# Reading a nanobody interface on a putative acyl carrier protein, one replacement at a time

The target is a putative acyl carrier protein from Bacteria, and the binder is a nanobody.

Target sequence: MEEKLISIFNTVREGSGLGDLTTINDQMDLRKDIGFDSFNLAELTVHVEEEFGVDIFEDGIVNTVGEIKAKLNS

Starting nanobody sequence: QVQLQESGGGLVQAGGSLRLSCAASGSIASIRRVTWYRQAPGKQREWVATMFRSGVILYASSVEGRFTLSRDNAKNTVYLQMNSLKPEDTAVYYCNLRDRRGDYWGQGTQVTVSS

The predicted pose of the binder on its target:
Amino acid sequence: MEEKLISIFNTVREGSGLGDLTTINDQMDLRKDIGFDSFNLAELTVHVEEEFGVDIFEDGIVNTVGEIKAKLNS
Amino acid sequence: QVQLQESGGGLVQAGGSLRLSCAASGSIASIRRVTWYRQAPGKQREWVATMFRSGVILYASSVEGRFTLSRDNAKNTVYLQMNSLKPEDTAVYYCNLRDRRGDYWGQGTQVTVSS
């Protein structure tokens, strides 16, 4: 799971010219720490749904890596 | 199975408003994601806004505060209300609806904003 999630984050970050992440933790904020704007967040949901079959915004917006992991583990 | 038709485009003066519609041939109740894109001639397609199943809506910064995305499941139609239009909003606008099985695209509707 975590390796695939890092790969997805890096795919989305590449579209914005950002460098690759090598690690993530649950407290990281998707906007402040991962560096996603609203376009990146919309793009993120497409990649996550393609890989895991889960719409992470199904119950509302999520803001952290830990919240994404919780949606993927439920 | 679902076919989409955009409408409501046209020529409008800067500062004006248009309401785009995206009418579906069948029920949109199962649609998980609604997105509008736009593409000006010779440019890459640009994301405009996405509405998720939860009702969360994300807008591109260039349109936030001016555009409002909404849906009416009873009419199987999605709307993009565009206010305070600028010449740079000139483009063909496309709606995209996504469910568990894939994406559905419309043919596009032209919006031209004159200065």

Structures and outcomes here are all computed, not measured: a model judged whether each change helps, hurts or leaves binding alone.

## CDR1 and CDR2 against the target's helices

Start with R33L, in the binder's CDR1 (numbering simply counts along each chain shown). In the parent sequence, Arg33 hydrogen-bonds to the target's Thr45 and forms a salt bridge with its Glu49. The leucine mutant scores below the parent, so Arg33 stays. The model doesn't settle on a trustworthy placement for Leu33, so there are no new contacts to read. A likely reason is that leucine has no charge to offer Glu49.

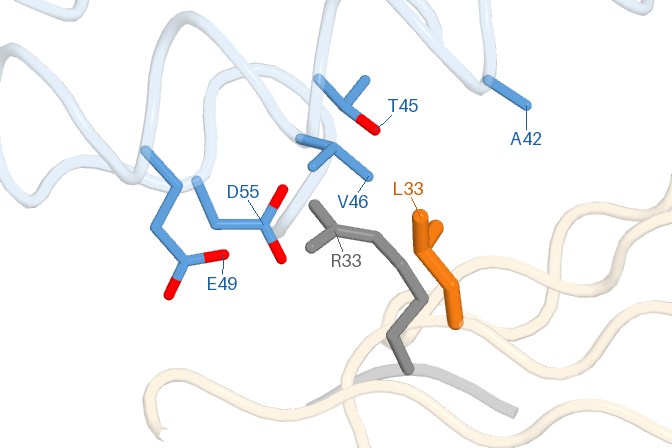
R33L in close-up, with the old side chain gray, the new one orange and target residues Ala42, Thr45, Val46, Glu49 and Asp55 blue. Here and below, any dashes link polar atoms that lie close in one sampled model; the discussion ignores those that don't recur across predictions.

Next is T50D, in CDR2. The binder's Thr50 sits at the edge of the interface, making only slight contact with the target's Ala42. This replacement is predicted to impair binding, and the parent sequence is unchanged. The pose of Asp50 is too uncertain to interpret. Perhaps a negative charge is simply a poor neighbor for a small, nonpolar alanine.

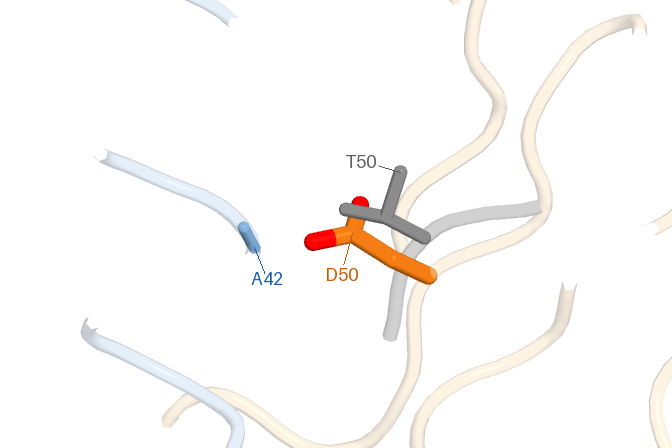
T50D in close-up, with the target's Ala42.

F52L is also in CDR2. The binder's Phe52 packs against the target's Ala42, Thr45 and Phe57. With leucine there, the mutant scores below the parent sequence, which keeps its phenylalanine. Again, no dependable contacts come with the new side chain. Leucine is smaller and has no aromatic ring, so it probably covers this patch less well.

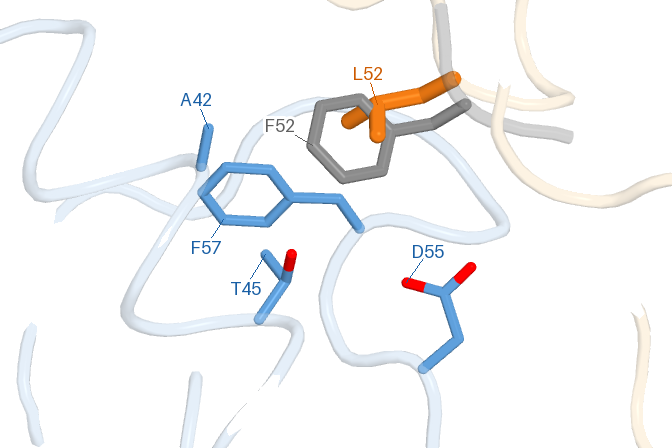
F52L in close-up, with target residues Ala42, Thr45, Asp55 and Phe57.

R33W returns to CDR1 and the arginine that bonds to Thr45 and pairs with Glu49 on the target. Tryptophan brings a large aromatic surface in place of the charge. Binding is predicted to be impaired, and Arg33 remains. The modelled position of Trp33 can't be relied on. Still, leucine and tryptophan differ greatly in size and share the lack of a positive charge, which fits the idea that the charge matters here.

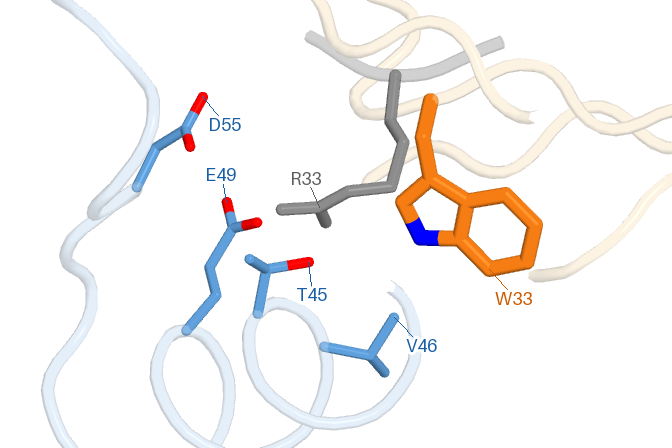
R33W in close-up, with target residues Thr45, Val46, Glu49 and Asp55.

In F52Y, the CDR2 residue packed on Ala42, Thr45 and Phe57 keeps its ring and gains a hydroxyl. This mutant scores above the parent, so Tyr52 is carried forward. The new side chain hydrogen-bonds to the target's Thr45 and still packs on Thr45 and Phe57, though the Ala42 contact is no longer listed. The added hydrogen bond is the likely gain.

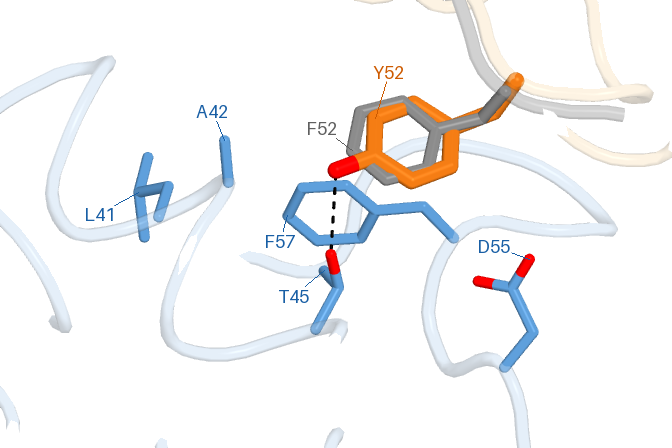
F52Y in close-up, with target residues Leu41, Ala42, Thr45, Asp55 and Phe57.

## The arginines around Glu49

I31A changes a CDR1 residue next to the binder's Arg32 and Arg33. Ile31 itself has no steady contact with the target. The replacement is predicted to improve binding, and Ala31 joins Tyr52 in the parent sequence. Ala31 touches nothing on the target either, but its neighbors shift: Arg32 now packs on Glu49 and hydrogen-bonds to the backbone of Gly53, while Arg33 loses its packing on Thr45. The smaller side chain may give Arg32 more freedom, though that is only an inference from indirect changes.

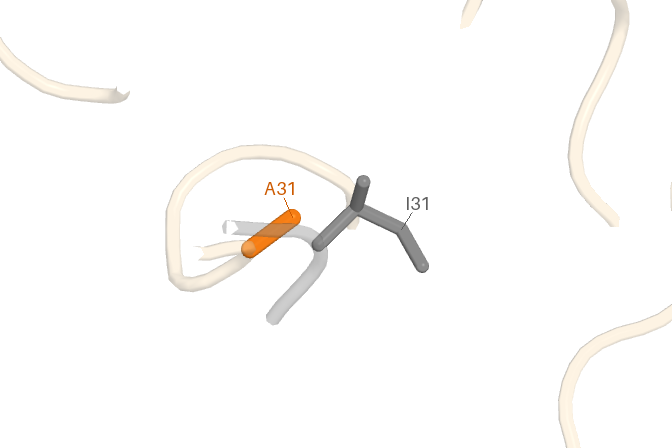
I31A in close-up, with no target residue near enough to be drawn.

R98L moves to CDR3, where the binder's Arg98 forms a salt bridge with the target's Glu49. The leucine mutant scores far below the parent sequence, and Arg98 is kept. Leu98 makes only marginal contact with Glu49. Elsewhere, Arg33 picks up a hydrogen bond to the backbone of Thr45, but Arg32 loses both its packing on Glu49 and its bond to the Gly53 backbone. Losing a positive charge opposite a glutamate is the simplest explanation.

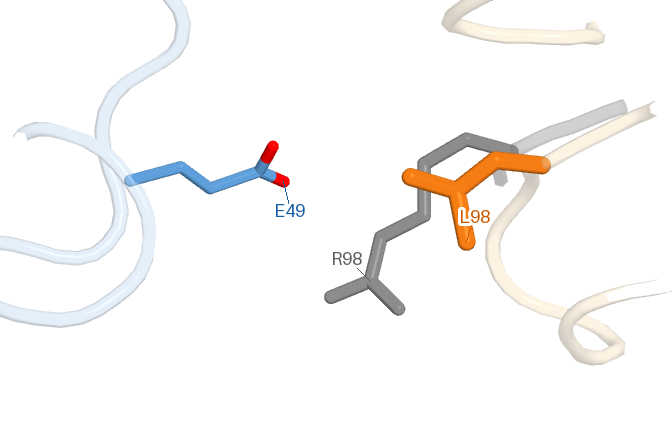
R98L in close-up, with the target's Glu49.

## The leucine in CDR2 and the far end of CDR3

L58Y concerns a CDR2 leucine that packs on the target's Ser38, Leu41, Ala42 and Phe57. Tyrosine is larger, aromatic and carries a hydroxyl. Predicted binding is much impaired, so Leu58 stays. No reliable pose emerges for Tyr58. Its bulk may not fit among these residues.

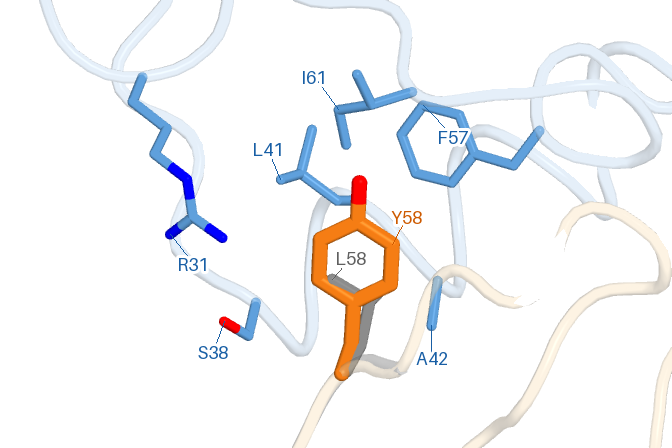
L58Y in close-up, the variant laid onto the earlier design's pose, with target residues Arg31, Ser38, Leu41, Ala42, Phe57 and Ile61.

L58M is a gentler swap at the same spot, trading leucine's branched side chain for a longer, unbranched one that is still nonpolar. Even so, this mutant scores far below the parent, and the leucine is retained. The model gives no firm contacts for Met58. Being nonpolar is evidently not enough in this prediction; side-chain shape probably counts too.

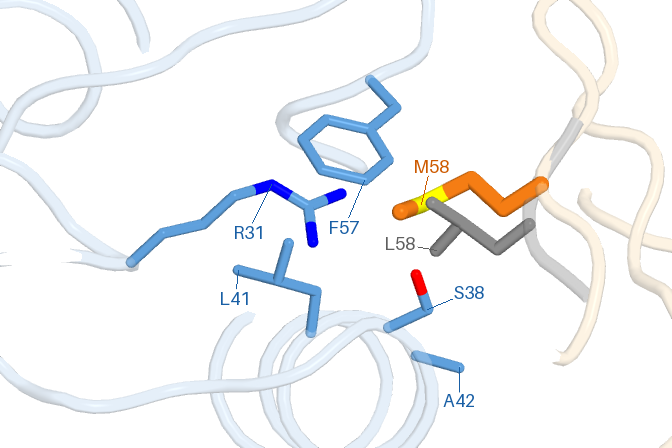
L58M in close-up, with target residues Arg31, Ser38, Leu41, Ala42 and Phe57.

D103S lies near the end of CDR3, where the binder's Asp103 has no steady contact with the target. The replacement is predicted to improve binding, and Ser103 enters the parent sequence. Ser103 makes no steady contact either, so the contacts don't explain the gain. Removing a negative charge from a binder that faces several acidic target residues could help at a distance, but that is a tentative reading.

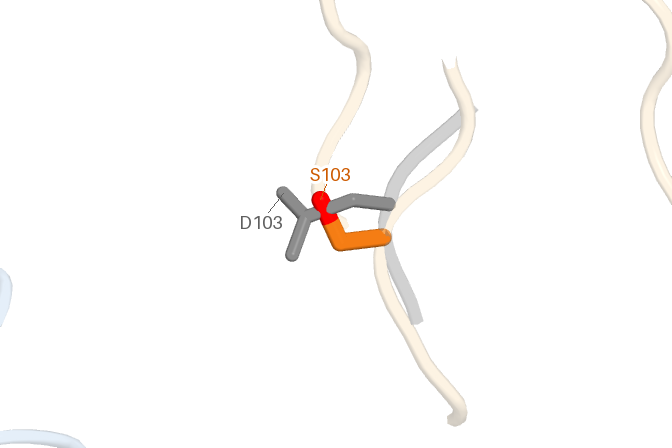
D103S in close-up, with no target residue near enough to be drawn.

## The CDR2 turn and its neighbors

S54P alters a CDR2 serine with several roles. Its side chain hydrogen-bonds to the backbone of the target's Phe57, its own backbone bonds to that of Glu58, and it packs on Asp59. Proline sends the score far below the parent's, so Ser54 remains. Pro54 has no dependable modelled contacts. It lacks serine's hydroxyl and has a more rigid backbone, either of which could disturb this arrangement.

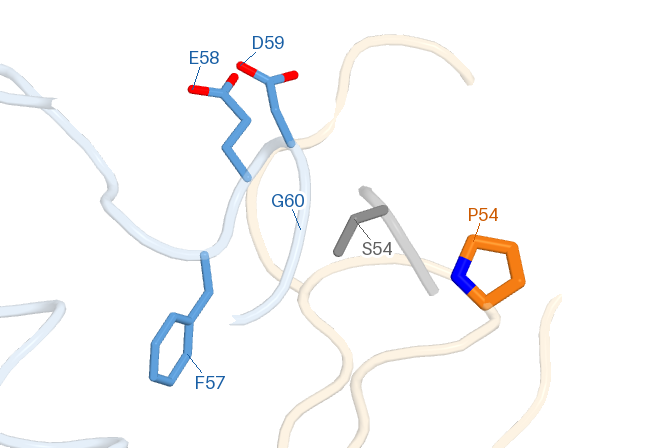
S54P in close-up, the variant laid onto the earlier design's pose, with target residues Phe57, Glu58, Asp59 and Gly60.

I57E swaps a nonpolar CDR2 residue for a negatively charged one. Ile57 has no steady contact with the target. The mutant scores above the parent sequence, and Glu57 is carried forward. Glu57 doesn't settle against the target either, and no other contact changes, so the cause of this improvement stays open.

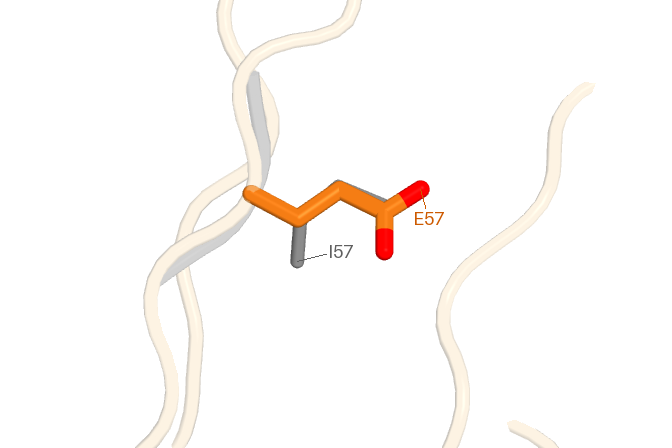
I57E in close-up, with no target residue near enough to be drawn.

Y52F removes just the hydroxyl from the binder's Tyr52, which hydrogen-bonds to the target's Thr45 and packs on Thr45, Asp55 and Phe57. Binding is predicted to be greatly impaired, so tyrosine stays. Phe52 keeps all the packing and loses only the hydrogen bond. That makes the lost bond the most direct explanation.

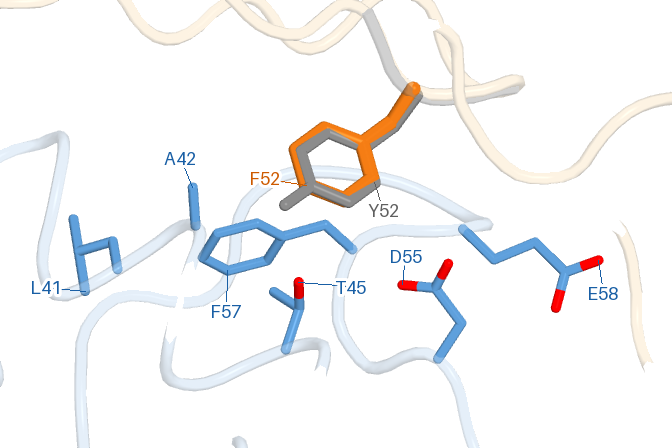
Y52F in close-up, with target residues Leu41, Ala42, Thr45, Asp55, Phe57 and Glu58.

L58V shortens the CDR2 leucine that packs on Ser38, Leu41, Ala42 and Phe57. The valine mutant scores far below the parent, which keeps Leu58. Where Val58 would sit is unclear from the model. Valine is nonpolar but smaller, so it may fill the space poorly.

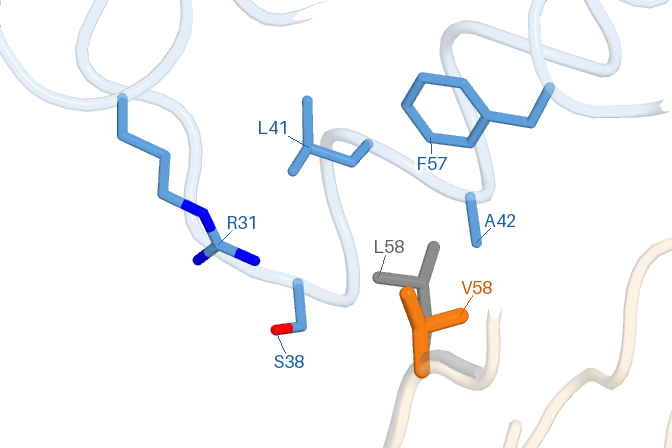
L58V in close-up, the variant laid onto the earlier design's pose, with target residues Arg31, Ser38, Leu41, Ala42 and Phe57.

L58Y comes up again, now in a parent that also carries Ser103 and Glu57. Leu58 has the same four target neighbors as before. The prediction is again a large loss, and the leucine is kept. Tyr58 still lacks a trustworthy pose. The two background changes don't rescue it, which is consistent with a poor fit at the site itself.

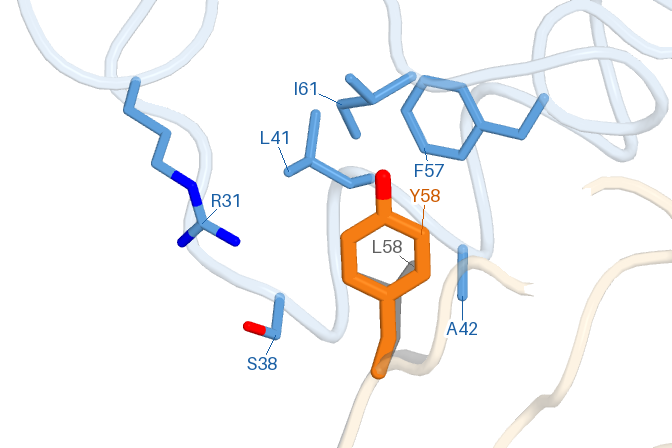
L58Y in the later parent, in close-up and laid onto the earlier design's pose, with target residues Arg31, Ser38, Leu41, Ala42, Phe57 and Ile61.

S54T keeps a hydroxyl at position 54 and adds a methyl group. The serine it replaces bonds to the backbones of Phe57 and Glu58 and packs on Asp59. This mutant scores far below the parent sequence, and Ser54 stays. No confident contacts are available for Thr54. Since the hydroxyl is still present, the extra bulk is a plausible culprit.

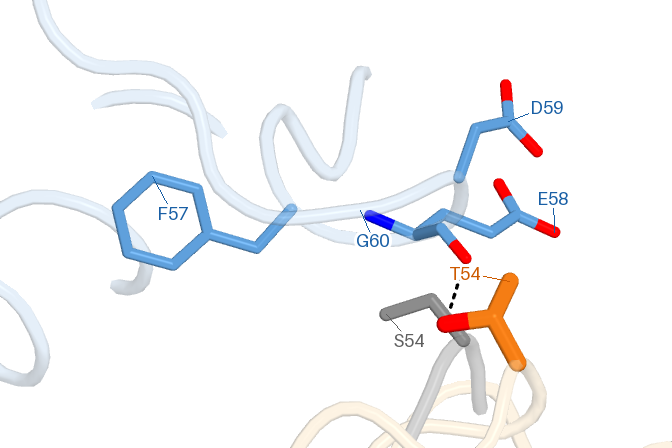
S54T in close-up, with target residues Phe57, Glu58, Asp59 and Gly60.

Y52R puts a positive charge where the binder's Tyr52 bonds to Thr45 and packs on Thr45, Asp55 and Phe57. Despite the acidic Asp55 nearby, binding is predicted to be strongly impaired, so the parent sequence holds. The model can't place Arg52 with confidence. Arginine lacks the aromatic ring that tyrosine sets against this patch, and its charge apparently doesn't compensate.

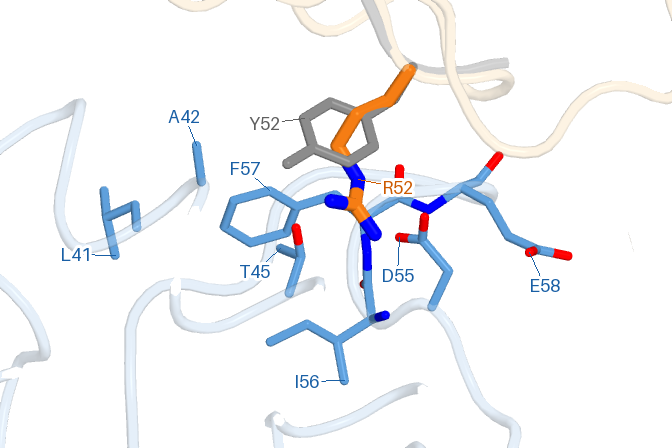
Y52R in close-up, the variant laid onto the earlier design's pose, with target residues Leu41, Ala42, Thr45, Asp55, Ile56, Phe57 and Glu58.

## CDR1 beside Glu49 and Asp55

R33Y replaces the CDR1 arginine, which in this parent forms salt bridges with both Glu49 and Asp55 on the target. The tyrosine mutant scores far below the parent, and Arg33 is retained. Tyr33 packs on Val46 instead. Around it, Ser54 gains packing on Glu58 and Val56 on Phe57, but Arg32 loses its packing and salt bridge with Glu58, and Tyr52 no longer packs on Asp55. The new nonpolar contact probably can't repay the lost charge pairing.

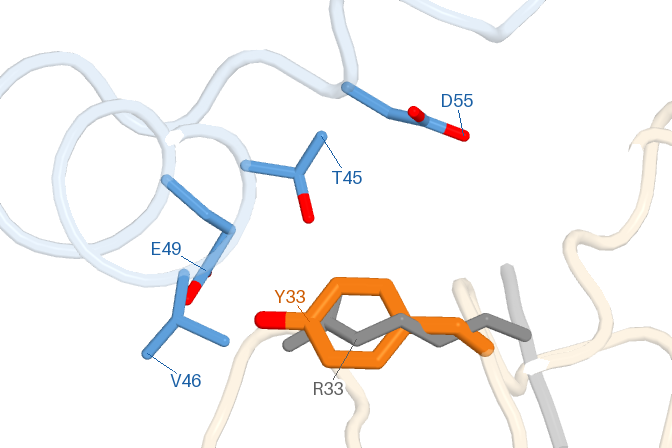
R33Y in close-up, with target residues Thr45, Val46, Glu49 and Asp55.

The best design overall is therefore the start plus F52Y + I31A + D103S + I57E, and it is predicted to bind far better than the starting nanobody.

Final nanobody sequence: QVQLQESGGGLVQAGGSLRLSCAASGSIASARRVTWYRQAPGKQREWVATMYRSGVELYASSVEGRFTLSRDNAKNTVYLQMNSLKPEDTAVYYCNLRDRRGSYWGQGTQVTVSS

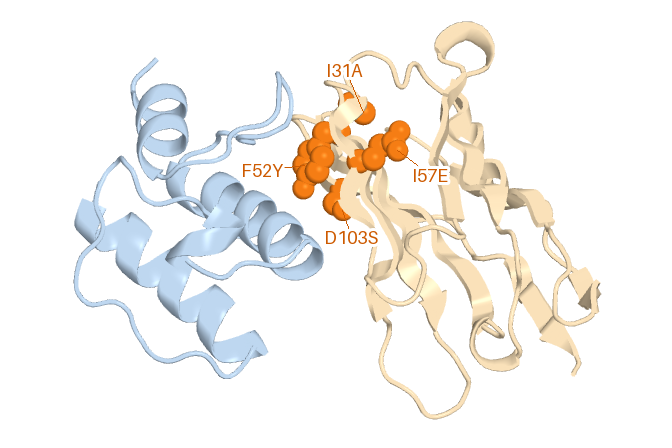
The whole final complex, with the target pale blue, the binder pale orange and the side chains that differ from the start shown as orange spheres.

## What this target wants from a binder

The predictions favor positive charge facing the target's acidic residues. Arg33 and Arg98 both pair with Glu49, and every uncharged replacement tried at either position scores lower. Arg32 and Arg53 also pair with acidic residues in the final model, but neither was varied, so their importance is inferred from contacts alone.

Position 52 favors an aromatic ring with a hydroxyl: tyrosine outscores phenylalanine in both directions, while leucine and arginine each lose to the residue they replace. Position 58 favors leucine over tyrosine, methionine and valine, so changes in size or shape look risky there. Position 54 favors a small serine that can bond to the target's backbone; neither proline nor threonine substitutes well.

Avoid trading these arginines for nonpolar or aromatic residues, and avoid adding bulk at Ser54. An acidic residue at position 50 also looks unfavorable, though only one was tried. Positions 31, 57 and 103 show that residues without steady target contacts can still shift the prediction, but the contacts give little basis for a general rule about them.